The target is a SiaC family regulatory phosphoprotein domain-containing protein from unclassified Flavobacteriales.

Target sequence: MINLYIEQTHKTPEIDFNLSSGKMSISGVSVPENAHEFYFPVIEWLQKNIAEFACENCELDCKISYLNTSSLQFLGDIFFLVDSLKSKISEKAISINWYYDSYDSDMKETGADFKDIIDINFNLKEVKIT

Starting nanobody, numbered sequentially along the chain: QVQLVESGGGMVQPGGSLRLSCAASGFLRGGYEDSWVRRAPGKGPEWVSTINVDSGSTSYADSVKGRFTISRDNAKNTLYLQMNSLKPEDTALYYCARSPIFLGEPRKEHWGQGTQVTVSS

Predicted structure:
């Protein structure tokens, strides 16, 4: 019932946040020319609606193949909002999964940096090219 | 791994100068508030100075205004504290602290191990 869906473009990711099911995803590429313009509505939506989270589990999948520097701050804001659910449900029931291609050391390092500053489960998931 | 490492402490005579450094690793570039905090023997922590990493805005405790200068080298991800006209009451263990800014506010403060500054004749 409480959901946000934004269709991906060649410059912006798909956003698929379902607070009723606890299933959330960010997928694609994030290279918006104006990252604030793209992400501000997403963050506002989370701020407005996250208090009505009613599931016992939350899982955010981040499958971003490429991102620009300006997107990082807004991803951090999103991750912090998901982290704040630990005041409502068990910290062990909240996970962020950061997917990175095995050859993408920059994306791996970015995920490792987020993992170091986020309290909930932050899982680095290597994707091997087959 | 997030790490903050202070250096540049030591012994100095009253009126002398020291420059403290804080090297950061394992942090995202940008989106931080950096501070120096000191703890004198037998005292609680005392805030010294803060710099906003993005705006460059600085602030100082009254006790150090005009003598201490906070700065950053963004290319090296290093925080500095230039301390001039040092006094015996500046003797303390000096820590750098870094707080990522989430939703416009500093959060989840990270600390270094500290570097000792001793001002005595």
């Amino acid at each position: 019932m409480i959901n946000l869906y934004i269709e991906q473009t060649h410059k912006t990711p798909e956003i698929d946040f379902n607070l009723s099911s606890g299933k959330m995803s960010i997928s694609g590429v994030s290279v918006p020319e104006n990252a604030h313009e793209f992400y501000f509505p997403v963050i506002e939506w989370l701020q407005k609606n996250i208090a009505e989270f009613a599931c016992e589990n939350c899982e955010l999948d981040c499958k971003i193949s490429y991102l620009n520097t300006s997107s990082l701050q807004f991803l951090g804001d999103i991750f912090f909002l998901v982290d704040s659910l630990k005041s409502k449900i068990s910290e062990k029931a909240i996970s962020i999964n950061w997917y990175y291609d095995s050859y993408d050391s920059d994306m791996k390092e970015t995920g490792a940096d987020f993992k170091d500053i986020i309290d909930i489960n932050f899982n680095l998931k290597e994707v091997k090219i087959t | 791994q997030v790490q903050l490492v202070e250096s540049g402490g030591g012994m100095v005579q009253p009126g002398g100068s020291l420059r403290l450094s804080c090297a950061a690793s394992g942090f995202l570039r940008g989106g931080y508030e950096d501070s120096w905090v000191r703890r004198a023997p037998g005292k609680g922590p005392e805030w010294v100075s803060t710099i906003n990493v993005d705006s460059g805005s600085t602030s100082y405790a009254d006790s150090v205004k005009g003598r201490f200068t906070i700065s950053r080298d963004n290319a090296k991800n290093t925080l500095y504290l230039q301390m001039n006209s040092l006094k015996p009451e500046d003797t303390a263990l000096y820590y750098c602290a870094r707080s990522p800014i989430f939703l416009g506010e500093p959060r989840k403060e990270h600390w270094g191990q500290g570097t000792q500054v001793t001002v005595s004749s």

All structures and binding changes here are computed predictions, not experimental observations.

Problem: Do L28V, L103D and K108H together make the nanobody bind better?

Solution: No, it is predicted to bind worse. In the starting binder, L28 in CDR1 rests against target D113 and F114. In CDR3, L103 touches target D77, F80 and L81 and makes a backbone hydrogen bond to D77, while binder K108 forms a salt bridge with target D119. The variant cannot be placed reliably, but an aspartate beside the acidic D77 is a plausible liability. The starting design remains the template, the best so far on which edits are made.

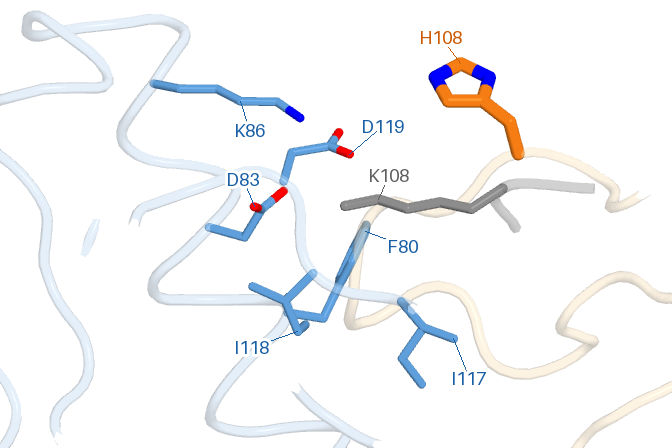
K108H is overlaid on the template's pose near target D83, K86 and D119, with the old side chain gray, the new one orange and target residues blue. Throughout, dashed lines are the polar contacts of just the one model drawn; some don't hold up in repeat predictions, and the text doesn't count them.

Problem: What do L28H and L103H do to affinity?

Solution: They lower predicted affinity, and no dependable pose emerges. Both binder leucines lie against target phenylalanines, which may suit polar histidine poorly, though either edit could be responsible.

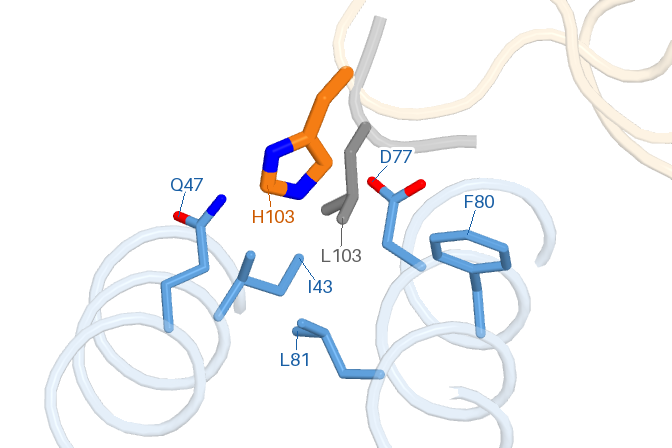
L103H is set on the template's pose beside target D77, F80 and L81.

Problem: Is E105V predicted to improve on the template?

Solution: No, it is a step backward. Binder E105, in CDR3, has no steady contact with the target and the variant's placement is uncertain, so contacts do not explain the loss.

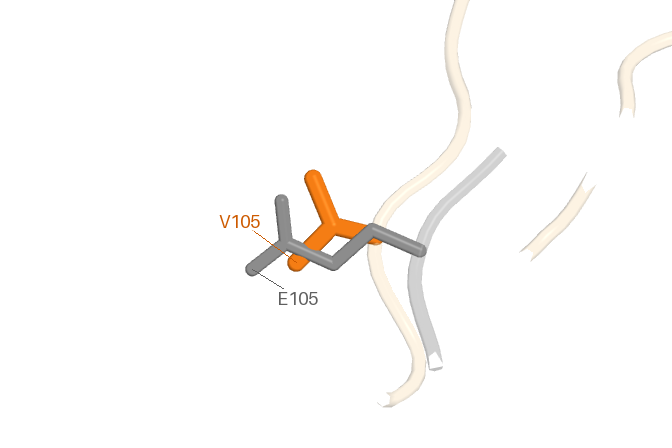
E105V is shown on the template's pose, with no target residue near enough to draw.

Problem: Are L28I, F102M and L103T bad news for binding?

Solution: Yes, predicted binding suffers. Binder F102, in CDR3, sits against target G76, F80, I117 and I118, a largely nonpolar patch. Methionine gives up the aromatic ring, while isoleucine and threonine branch closer to the backbone than leucine. Any of these might spoil the fit, but there is no reliable pose to check.

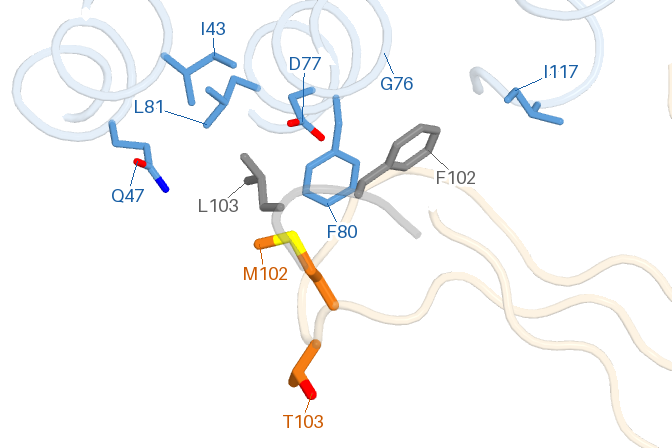
F102M and L103T are overlaid on the template's pose near target G76, D77, F80, L81 and I117.

Problem: Would you expect R107L to destabilise the complex?

Solution: Yes, the modelled complex is likely destabilised. Binder R107, in CDR3, leans on target F80, whereas the leucine variant finds no clear pose. Extra hydrophobicity is not enough here; perhaps reach or a polar tip matters.

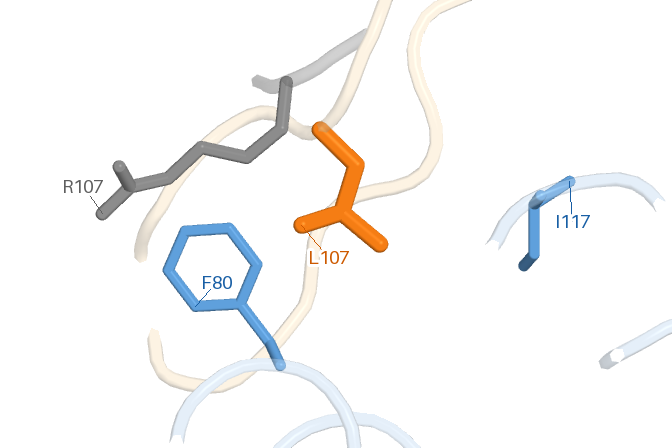
R107L is placed on the template's pose beside target F80 and I117.

Problem: Is the G31R design a poorer binder than the template?

Solution: No, it is predicted to be a far better one. Binder G31, in CDR1, has no lasting target contact, but R31 lies against target Q73 and makes a backbone hydrogen bond to it. Binder I101 gains its own backbone bond to Q73, binder F102 also meets Q73, and binder L28 reaches target T110. Replacing flexible glycine may steady the loop, and no salt bridge appears that would point to the charge. This design becomes the template.

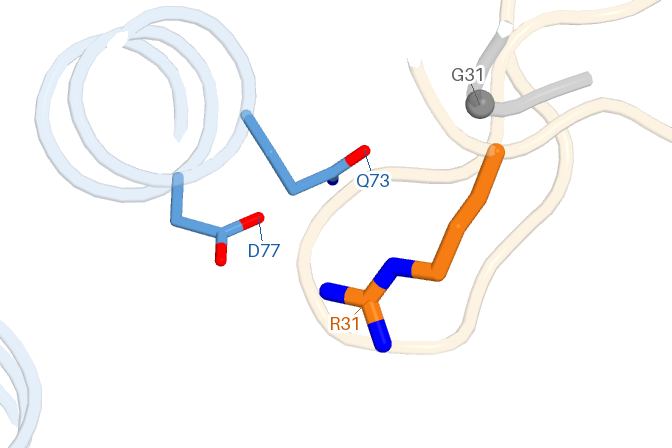
G31R is shown with target Q73 and D77.

Problem: Do L28N and L103M strengthen binding?

Solution: No, predicted binding falls sharply, with no trustworthy pose. Asparagine puts a polar amide where leucine meets target T110, D113 and F114. Methionine stays nonpolar but changes the shape offered to target F80 and L81. Their effects cannot be separated.

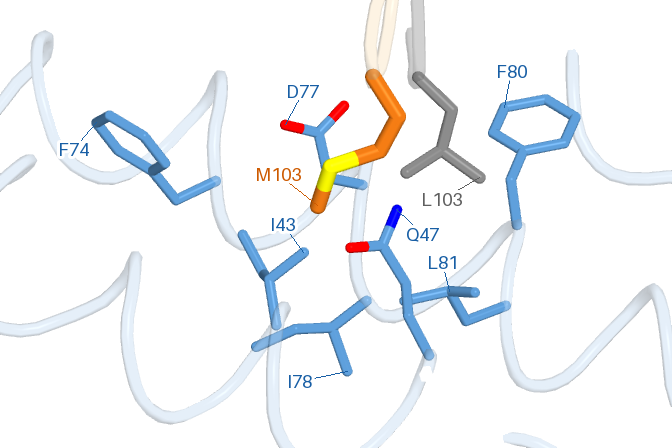
L103M is overlaid on the template's pose near target D77, F80 and L81.

Problem: What happens to affinity with I101N and L103F?

Solution: It is predicted to drop steeply. Binder I101 bonds to target Q73 through its backbone, which asparagine could also do unless the loop shifts. Phenylalanine may be too bulky for leucine's place by target D77, F80 and L81. Without a reliable pose, both ideas remain conjecture.

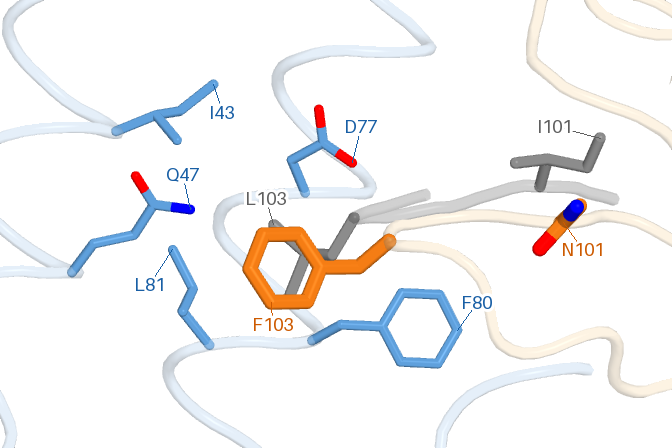
L103F and I101N are shown with target I43, Q47, D77, F80 and L81.

Problem: Is R29K predicted to be an improvement on the template?

Solution: No, it is roughly equal. Arginine and lysine at this CDR1 position both touch target T69, suggesting that either long, positive side chain serves. The template keeps R29.

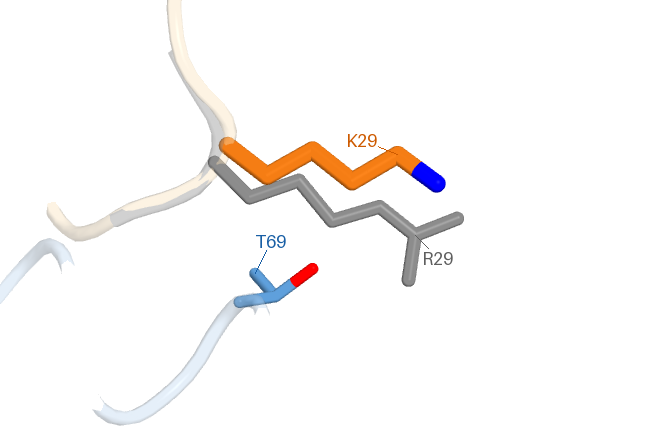
R29K is shown beside target T69.

Problem: Do L103W, R107M and K108V spell trouble for binding?

Solution: Yes, predicted binding suffers badly, and the pose is unresolved. Tryptophan may crowd the leucine site, and methionine replaces the arginine resting on target F80. Valine replaces a lysine that, in this template, touches target I117 and hydrogen bonds to the backbone of target D116. No single edit can be blamed.

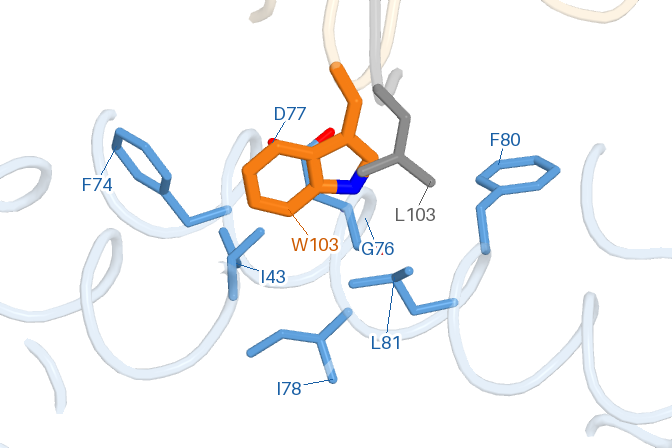
L103W is set on the template's pose near target G76, D77, F80 and L81.

Problem: Should N52H be expected to destabilise the complex?

Solution: No, computed stability stays about the same. Neither asparagine nor histidine at this CDR2 position keeps contact with the target, which probably explains the indifference. The template is unchanged.

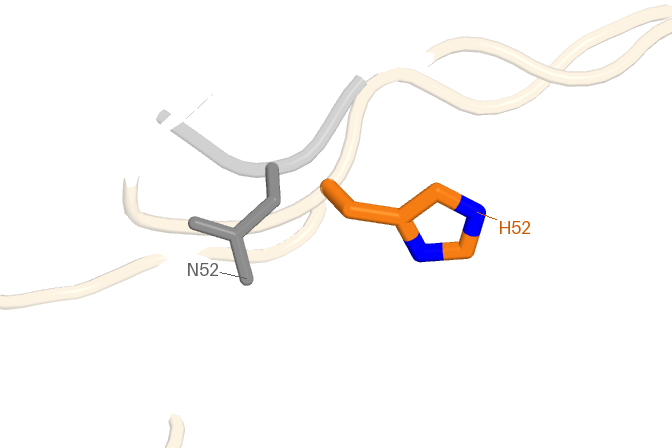
N52H is shown with no target residue close enough to draw.

Problem: Does combining R29K, G30I and N52H give a poorer binder than the template?

Solution: No, it gives a better predicted binder. In CDR1, G30 only grazes target Q73, whereas I30 settles against target L72 and Q73. Binder K29 still meets target T69 and binder H52 has no steady partner, while binder L28 loses target T110. Since R29K and N52H are each neutral alone, the added nonpolar surface of G30I is the likeliest cause, though it is not tested alone. All three edits enter the template.

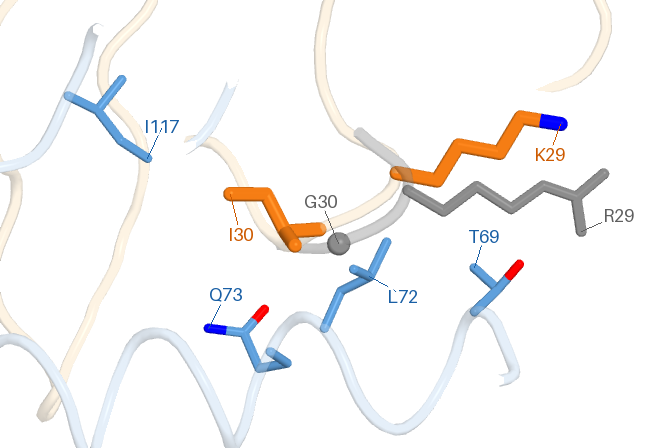
G30I and R29K are shown with target T69, L72, Q73 and I117.

Problem: Do E105V and R107Q make the nanobody bind better?

Solution: Yes, predicted binding goes up. Binder V105 touches target F80, where glutamate had no steady contact. Binder Q107 keeps target F80 and adds target I117, although binder F102 loses target Q73. E105V alone hurts the starting design, so its value may depend on Q107 or on the remodelled CDR1. Neither edit earns sole credit, and both join the template.

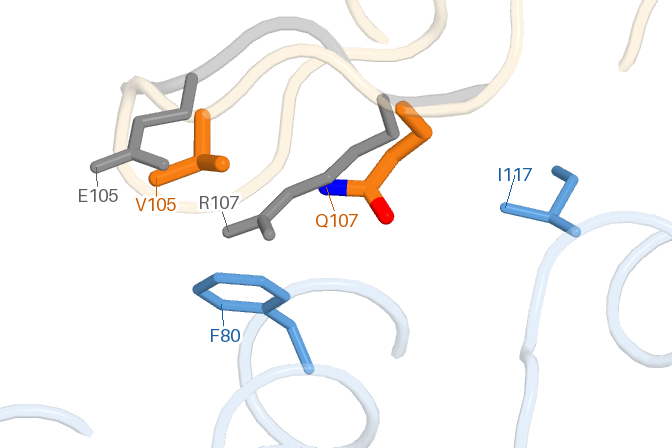
R107Q and E105V are shown with target F80 and I117.

Problem: What do L28F, F102W and Q107L do to affinity?

Solution: They greatly lower predicted affinity, leaving no credible pose. In the template, binder L28 fits against target L72, D113 and F114, and binder F102 against target G76, D77, F80 and I117. Larger side chains may overfill these sites. Leucine at binder position 107 also removes a polar tip, as R107L does, but the three effects are entangled.

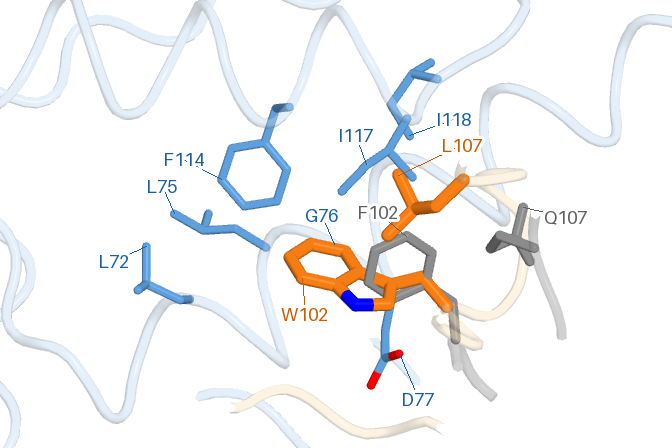
F102W and Q107L are overlaid on the template's pose near target L72, G76, D77, F114 and I117.

Problem: Is the S55T design predicted to improve on the template?

Solution: No, the two are about level. Neither serine nor threonine at this CDR2 position steadily engages the target, so the extra methyl group seems to matter little. The edit is not kept.

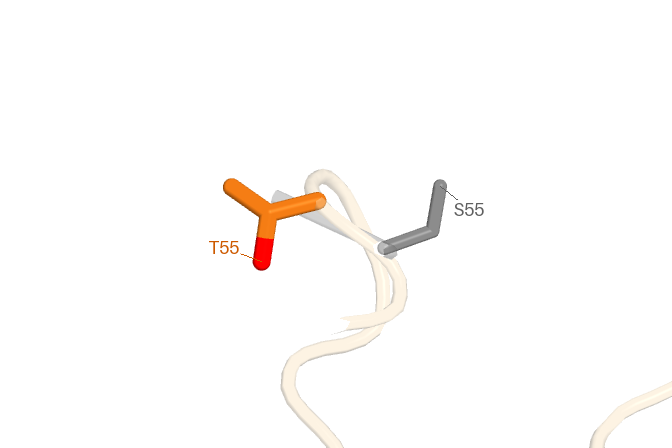
S55T is shown with no target residue within drawing distance.

The best design overall carries R29K, G30I, G31R, N52H, E105V and R107Q. It is predicted to bind far better than the start, and its interface is modelled with confidence.

Final sequence: QVQLVESGGGMVQPGGSLRLSCAASGFLKIRYEDSWVRRAPGKGPEWVSTIHVDSGSTSYADSVKGRFTISRDNAKNTLYLQMNSLKPEDTALYYCARSPIFLGVPQKEHWGQGTQVTVSS

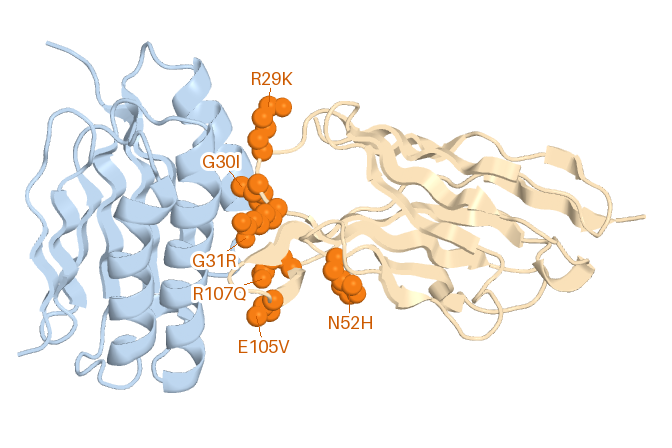
The final complex is shown with the target pale blue, the binder pale orange and side chains that differ from the start as orange spheres.

The predictions favor a binder that covers this helical surface with CDR1 and CDR3. In CDR1, they favor leucine at 28 against target L72, D113 and F114, lysine or arginine at 29 against target T69, and isoleucine at 30 against target L72 and Q73. The clearest single gain is arginine in place of glycine at 31, with backbone hydrogen bonds from binder R31 and I101 converging on target Q73.

In CDR3, they favor nonpolar packing around target F80, L81 and I117 by binder P100, F102 and L103, along with L103's backbone bond to target D77. Binder V105 and Q107 help as a pair once CDR1 is remodelled, while the CDR2 edits tried make little difference alone.

The predictions argue against leucine at binder position 107, against E105V alone in the starting design, and against replacing binder L28, F102 or L103. Every design that alters those three fares worse, whether the replacement is polar, bulkier or just differently shaped, as do those that alter binder I101 or K108. Those replacements always come with other edits, so keeping the original residues is a prudent choice whose individual benefits remain untested.